Client: The target is a protein-tyrosine-phosphatase from Pseudomonadota: MFNRILVVCMGNICRSPLAEAALRALLPNKAIASAGIATEPSGLVEHGADSMMKMVSETQGFDLSEHRAQQLTQNLCDEHDLILVMEPAHIDLVATIAPNARHKTLMLGQWSVGTIDDPYQKNKQAFDVALQQILKASRQWAQKIG

The starting design is a 69-residue minibinder: SFREELEAMDIAEALEEWAELSKTARSVMRNRGSYGPAEMKRLSTEAIARADMAREVLIEKFAEMDANQ

Here is the predicted structure of the unmutated complex.
Amino acid sequence: MFNRILVVCMGNICRSPLAEAALRALLPNKAIASAGIATEPSGLVEHGADSMMKMVSETQGFDLSEHRAQQLTQNLCDEHDLILVMEPAHIDLVATIAPNARHKTLMLGQWSVGTIDDPYQKNKQAFDVALQQILKASRQWAQKIG
Amino acid sequence: SFREELEAMDIAEALEEWAELSKTARSVMRNRGSYGPAEMKRLSTEAIARADMAREVLIEKFAEMDANQ
């Protein structure tokens, strides 16, 4: 059940790099990738994860240093069985890029966490909150599909 | 109806059904075979619609669980 999982946020530098690492650790027999809805228009293609997200993730044992941001495309959506986004509005944005992907798109926080707000350019506390939400949401998905 | 069947499932069953319907949709879209373009569009549209209905019903089941707690 769901062997190829794509985690999506806006830039692919804060939320989805951590979610990718967390799901990879929890689901070692599945293919996990991440992408950003607006990575290319934001000028972020091939950029590493956000420095603050790397720092707070390291305290929880996650190394994001190898992450390189990529633009969400229809081909990426087609290559994956499940697409997990951060916010309800992202579902419509994914469908704009890949109209046939809506049926396999839910929020990472669907089970209890809800919306995972963008910590980008905010303080460390915003990053810590997003980190805890992402880790909890990832564990819940792993329990359902692992 | 198909929606009624989905609504009768518990959350674990609905999740598994959604996963299978999504897998079917992908298989139809990838396995063009000898079908003509119109038939492929009809088959993939139908498979996607069933998977999307399962997704919607699953979201509703979660909302009902929260309202009852």

How does it sit?

Consultant: Every structure and outcome here is computed, with no measured affinity behind it. The binder's second helix lies against target Met1, Phe2, Leu82, Lys104 and Trp111. Its third runs from target Asn100 and His103 past Leu106 to Gln110 and Trp111.

Client: Binder Ile59, in the third helix, rests on target Leu106. Does Ile59Glu damage the interface?

Consultant: Yes, predicted binding suffers badly against the start, our reference. No reliable pose emerges, probably because a charged carboxylate makes a poor neighbour for leucine.

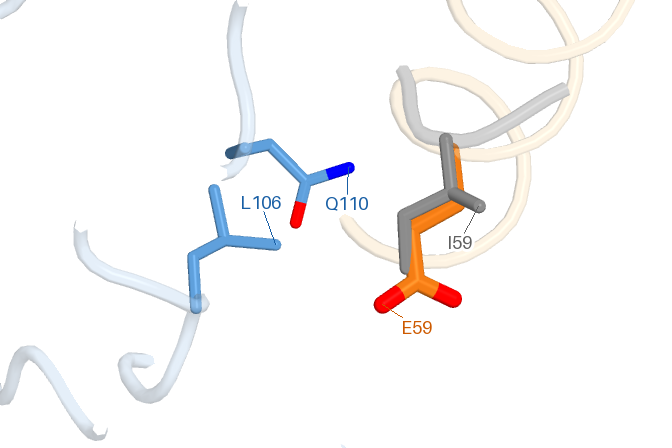
Ile59Glu near target Leu106 and Gln110, with the old side chain gray, the new orange and the target's residues blue. In every panel, a dashed line is a polar contact in that particular model; the text goes by what most predictions agree on, which may be fewer bonds.

Client: Binder Ile11 touches target Trp111, while binder Arg55 lies against target Arg102, His103 and Leu106, hydrogen-bonding to Arg102's backbone. Does Ile11Leu/Arg55Asn strengthen, weaken or preserve binding?

Consultant: It weakens it greatly, by this estimate, and the binder's placement becomes uncertain. Asparagine may be too short to replace arginine, although either substitution could be responsible.

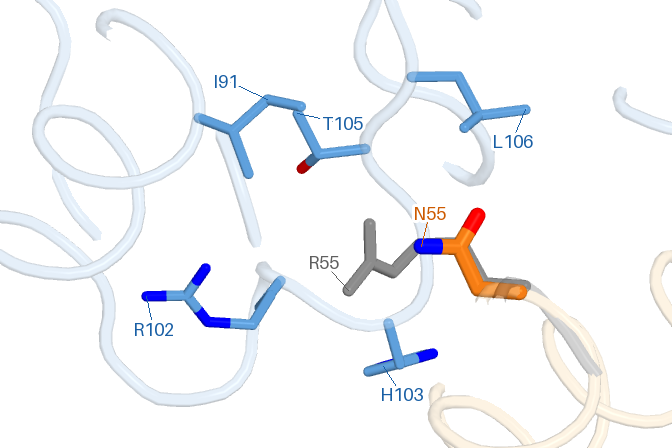
Arg55Asn overlaid on the reference pose, near target Arg102, His103 and Leu106.

Client: Binder Leu15 and Phe62 both meet target Trp111, and Phe62 also reaches target Gln110. How does Leu15Ala/Phe62His compare with the reference?

Consultant: Its predicted affinity falls far short, with no dependable pose. Shortening one side chain and making the other more polar plausibly strips hydrophobic cover from the tryptophan.

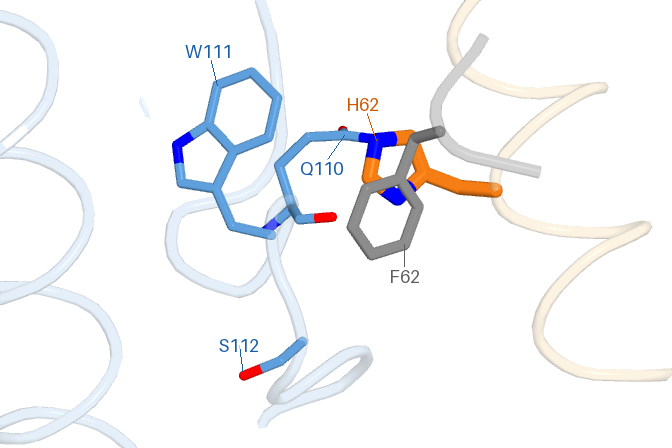
Phe62His beside target Gln110, Trp111 and Ser112.

Client: Binder Ala51, in the third helix, sits against target His103. Does Ala51Tyr harm the interface?

Consultant: Yes, binding is expected to suffer severely. The candidate finds no convincing placement, which suggests there is too little room for an aromatic ring.

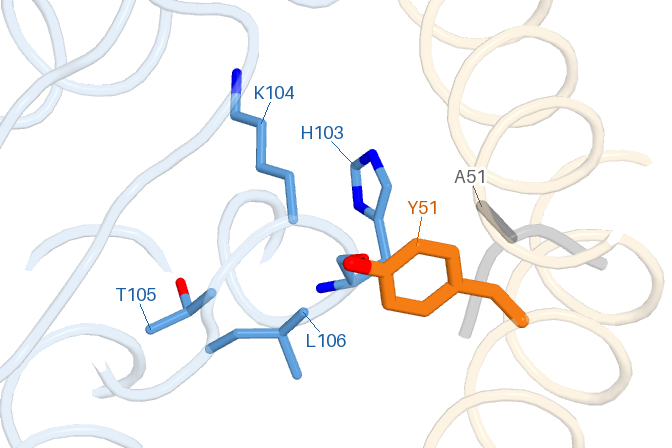
Ala51Tyr near target His103, Lys104 and Leu106.

Client: What is your estimate for Phe62Ile, replacing the binder ring that lies on target Gln110 and Trp111?

Consultant: Predicted binding strengthens greatly, and this candidate becomes the reference. Ile62 keeps both partners, binder Leu15 gains target Met1, and binder Arg55 adds a hydrogen bond to target Thr105's backbone. A smaller hydrophobic side chain may let both helices settle more snugly.

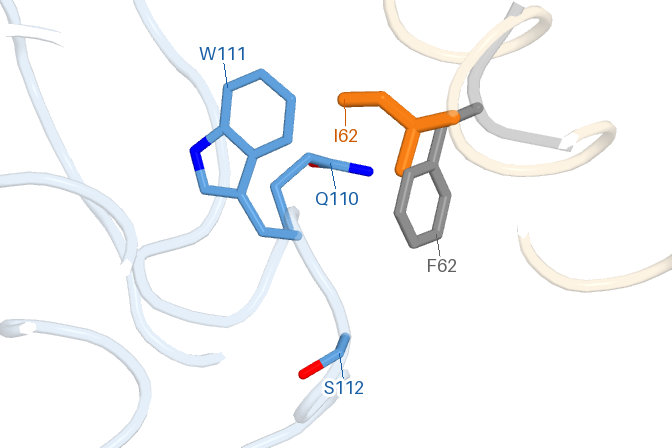
Phe62Ile beside target Gln110, Trp111 and Ser112.

Client: Binder Ala19 sits on target Met1 and Phe2, while binder Met65 only grazes target Trp111. How does Ala19Val/Met65Trp compare?

Consultant: It falls far short of the reference in predicted affinity, and its pose is unresolved. Both substitutions add bulk, so crowding is plausible, but I cannot say at which site.

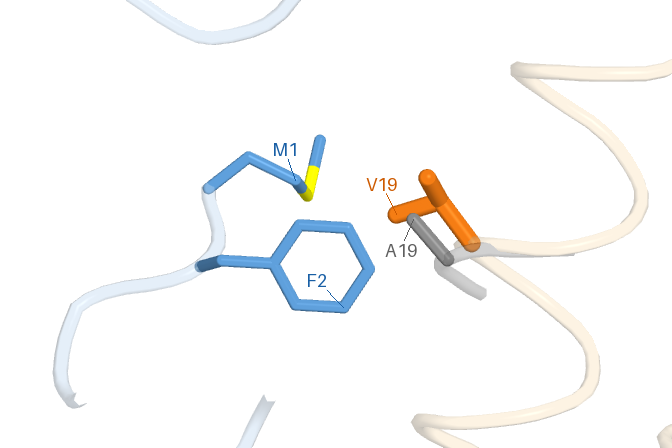
Ala19Val next to target Met1 and Phe2.

Client: Binder Ile11 and Ile62 share target Trp111, with Ile62 also on target Gln110. Does Ile11Pro/Ile62Arg damage the interface?

Consultant: Yes, modelled binding suffers heavily. Pro11 makes no lasting contact, while Arg62 keeps both partners and hydrogen-bonds to Gln110's backbone. Binder Leu15 loses target Met1, and binder Arg55 loses its bond to target Thr105. Proline may distort the second helix, or arginine may unsettle the fit.

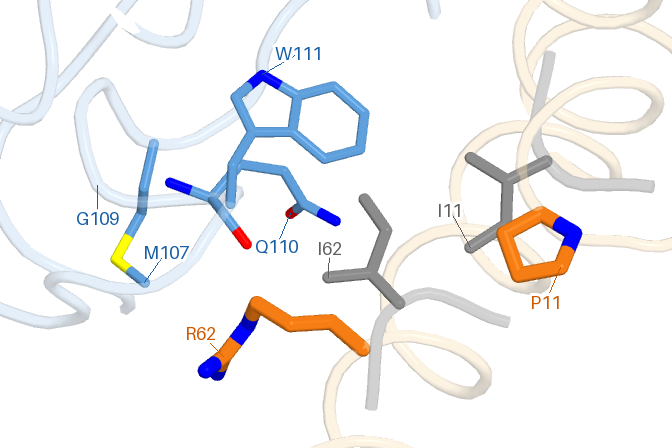
Ile11Pro/Ile62Arg with target Met107, Gln110 and Trp111.

Client: Binder Ser22 just brushes target His103 and Lys104, as binder Asp66 does target Trp111 and Ser112. Does Ser22Val/Asp66Leu strengthen, weaken or preserve binding?

Consultant: It strengthens it, by this estimate, and both substitutions join the reference. Val22 nestles against target Phe2 and Lys104, and Leu66 against Trp111 and Ser112. Nonpolar side chains seem to turn glancing contacts into packing, though their separate contributions are unknown.

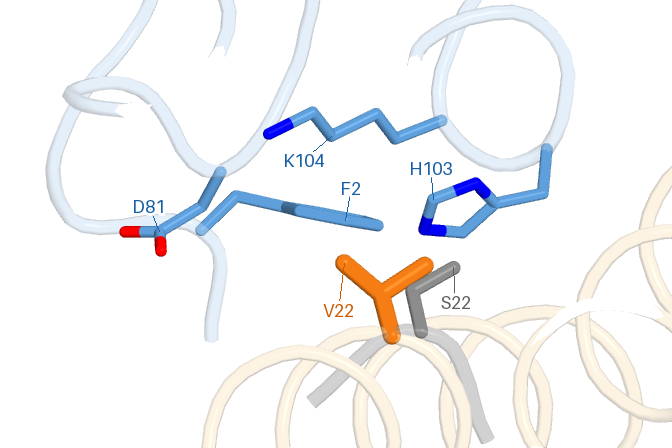
Ser22Val among target Phe2, Asp81, His103 and Lys104.

Client: Binder Trp18 lies among target Phe2, Leu82, Lys104 and Leu106, hydrogen-bonding to target His103's backbone. Binder Arg55 bonds to the backbones of target Arg102 and Thr105. How does Trp18Gln/Arg55Gln compare?

Consultant: Its computed affinity is far below the reference's. Gln18 only skims Leu106, Gln55 has no steady partner, and binder Ile48 loses target Asn100. The glutamines apparently lack the surface and reach of the residues they replace.

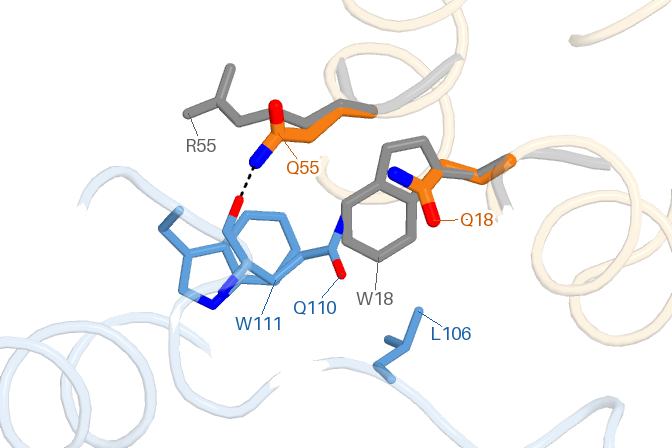
Trp18Gln/Arg55Gln near target Leu106, Gln110 and Trp111, with the old binder overlaid on the new pose.

Client: Binder Ala38 has no regular target contact, and binder Leu66 covers target Trp111 and Ser112. Does Ala38Glu/Leu66Gln hurt?

Consultant: No, predicted binding holds, and the reference stays. Glu38 remains uninvolved, while Gln66 trades packing for a hydrogen bond to Trp111's backbone, perhaps an even exchange.

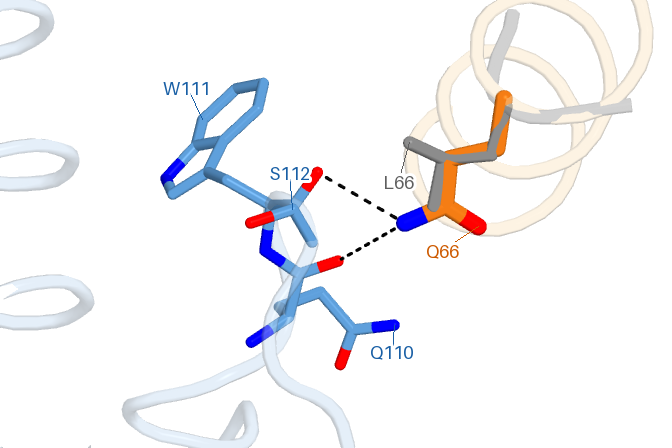
Leu66Gln beside target Gln110, Trp111 and Ser112.

Client: Binder Arg55 stretches across target Arg102, His103 and Leu106, whereas binder Leu58 scarcely reaches target Leu106 and Trp111. What is your estimate for Arg55Ala/Leu58Ile?

Consultant: Predicted binding weakens sharply, leaving no trustworthy pose. Alanine cannot supply arginine's side-chain hydrogen bonds, a likely cost, but the branching of Ile58 could also disturb the helix.

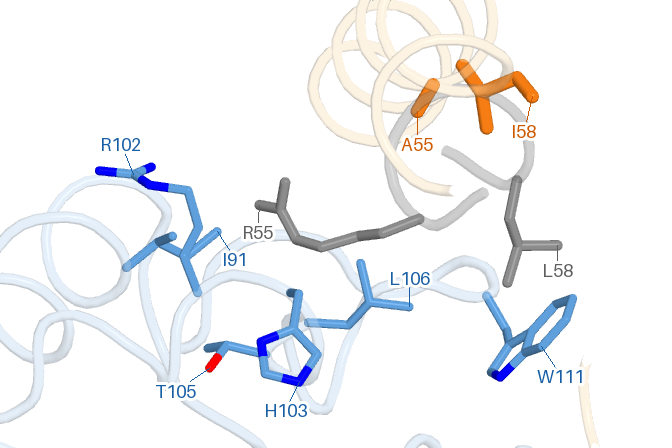
Arg55Ala/Leu58Ile overlaid on the reference pose, near target Arg102, Thr105, Leu106 and Trp111.

Client: How does Trp18Tyr/Leu66Asn compare? It replaces the binder's ring beside target Phe2 and Leu82, and its leucine on target Trp111 and Ser112.

Consultant: It closely matches the reference in predicted affinity and is not carried forward. Tyr18 contacts target Phe2, His103 and Leu106 and keeps the His103 backbone bond, while Asn66 bonds to Trp111's backbone. Binder Arg55 stops packing against target Arg102, but also escapes its like charge. Tyrosine probably serves because it too is an aromatic hydrogen-bond donor.

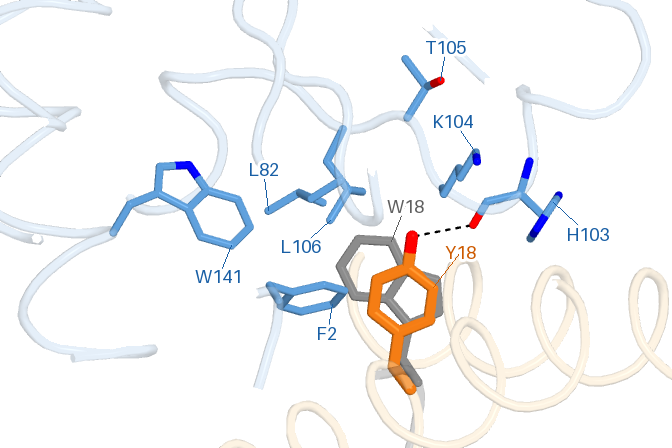
Trp18Tyr among target Phe2, Leu82, His103 and Leu106.

Client: Binder Ala14 has no steady partner, while Trp18, a turn along, bonds to target His103. Does Ala14Leu/Trp18Tyr strengthen, weaken or preserve binding?

Consultant: It preserves it, by this estimate, so the reference is unchanged. Leu14 finds no partner either, and Tyr18 again supplies a ring and the backbone bond, which seems sufficient. Binder Val22 picks up target Asp81, while binder Arg55 loses its packing against target Arg102.

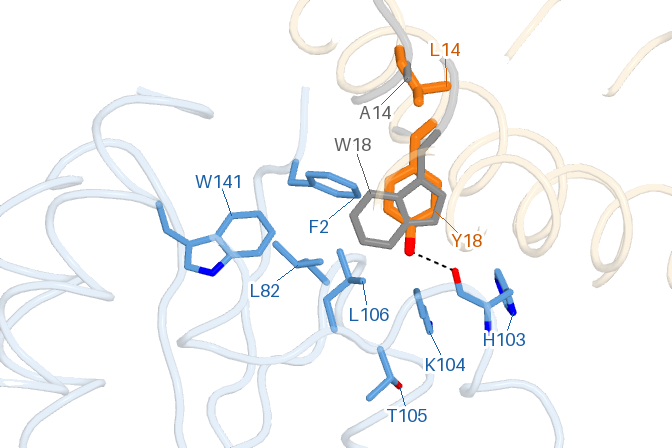
Ala14Leu/Trp18Tyr with target Phe2, Leu82, His103 and Leu106.

Client: How does Ala51Lys compare, replacing the binder's methyl group against target His103?

Consultant: It falls far short in predicted affinity and cannot be placed with confidence. Flexible lysine fares like rigid tyrosine here, which points to size as the problem.

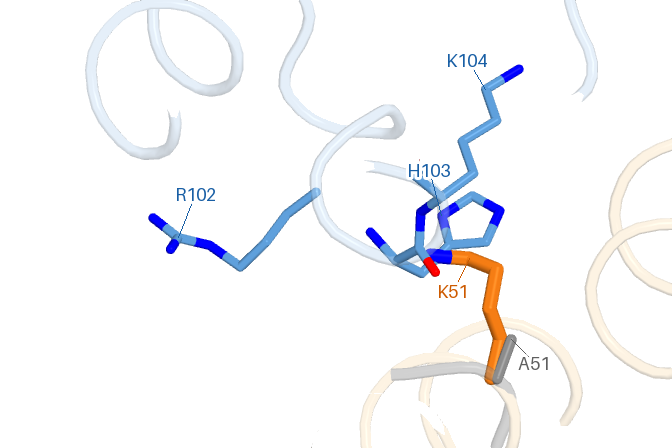
Ala51Lys overlaid on the reference pose, near target Arg102, His103 and Lys104.

Client: Binder Arg55 bonds to the target backbone but lies near the positive charge of target Arg102. Does Arg55Glu damage the interface?

Consultant: Yes, predicted binding suffers greatly, and no credible pose remains. Glutamate offers an opposite charge, but it is shorter and cannot donate hydrogen bonds to backbone carbonyls. Arginine's bonds and packing probably outweigh the repulsion.

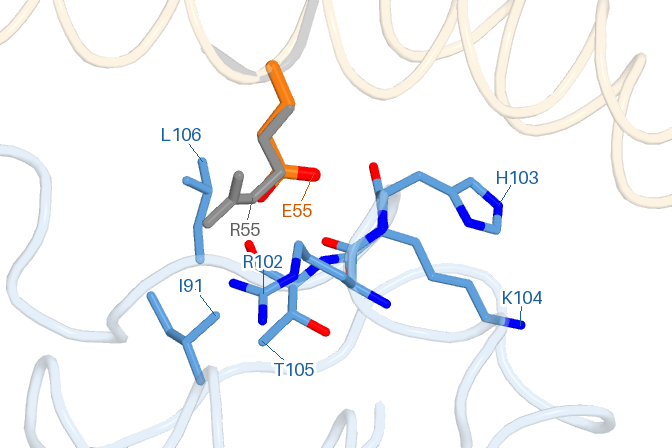
Arg55Glu overlaid on the reference pose, near target Arg102, His103 and Thr105.

Client: What is your estimate for Leu66Gln alone, where the binder's leucine meets target Trp111 and Ser112?

Consultant: Predicted binding is preserved, and the reference keeps leucine. Gln66 again bonds to Trp111's backbone. Leucine therefore seems dispensable, so the gain from Ser22Val/Asp66Leu may come from the valine or from removing the aspartate.

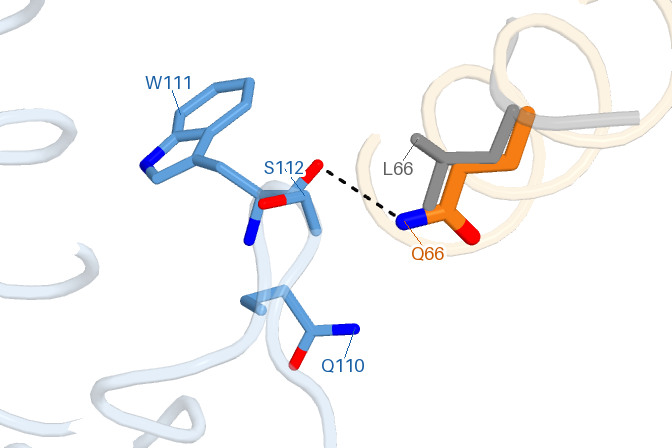
Leu66Gln near target Gln110, Trp111 and Ser112.

Client: Binder Trp18 fills the space by target Phe2, Leu82, Lys104 and Leu106. How does Trp18Met compare?

Consultant: Its expected affinity falls far below the reference's, with no well-defined pose. Hydrophobicity alone appears insufficient, since methionine lacks both the ring and the donor that tryptophan and tyrosine share.

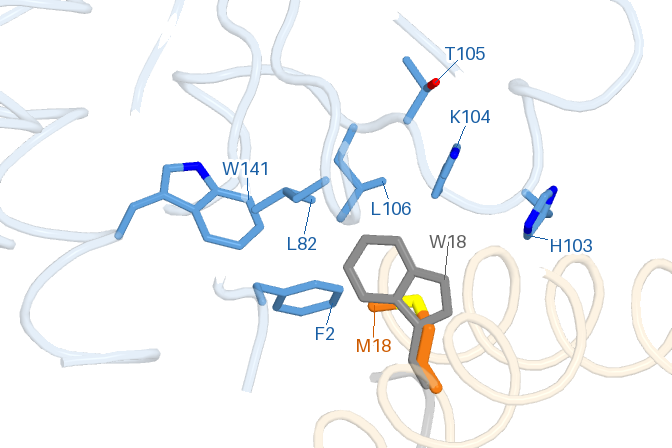
Trp18Met overlaid on the reference pose, among target Phe2, Leu82, His103 and Leu106.

Client: Binder Glu17, in the second helix, and Arg32, in a loop, make no sustained target contact. Does Glu17Tyr/Arg32Lys do damage?

Consultant: No, modelled binding holds, and the reference stands. Neither new residue engages the target, which likely explains the tolerance. Binder Glu16 gains target Met1 and binder Val22 gains target Asp81, without evident benefit.

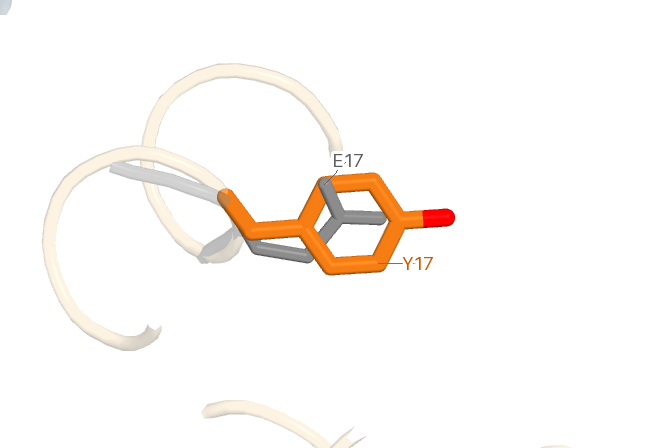
Glu17Tyr, with no target residue close enough to be drawn.

Client: Which design is best overall?

Consultant: Ser22Val/Phe62Ile/Asp66Leu, which has a confidently modelled interface and far better predicted binding than the start: SFREELEAMDIAEALEEWAELVKTARSVMRNRGSYGPAEMKRLSTEAIARADMAREVLIEKIAEMLANQ

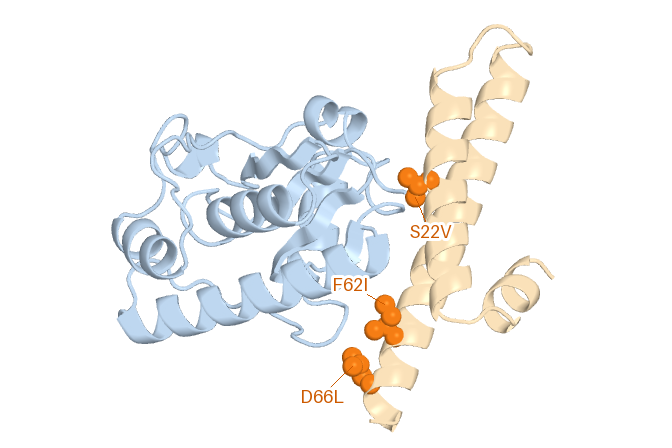
The whole complex, with the target pale blue, the binder pale orange and the Ser22Val/Phe62Ile/Asp66Leu side chains as orange spheres.

Client: What does this target want from a binder?

Consultant: The predictions favor hydrophobic packing combined with hydrogen bonds to the target backbone. At binder position 18, that means tryptophan or tyrosine, lying against target Phe2 and Leu106 and bonding to target His103. In the binder's third helix, they favor a small Ala51, a nonpolar Ile59, and Arg55 reaching the backbones of target Arg102 and Thr105.

Around target Trp111, they prefer binder Ile62 to phenylalanine. Binder Ile11, Leu15, Ala19 and Val22 also look worth keeping, though the evidence comes only from paired substitutions. Position 66 accepts leucine or a neutral amide, and positions 14, 17, 32 and 38 tolerate the changes tried. The things to avoid are bulk at 51, glutamate at 55 or 59, and loss of the aromatic donor at 18.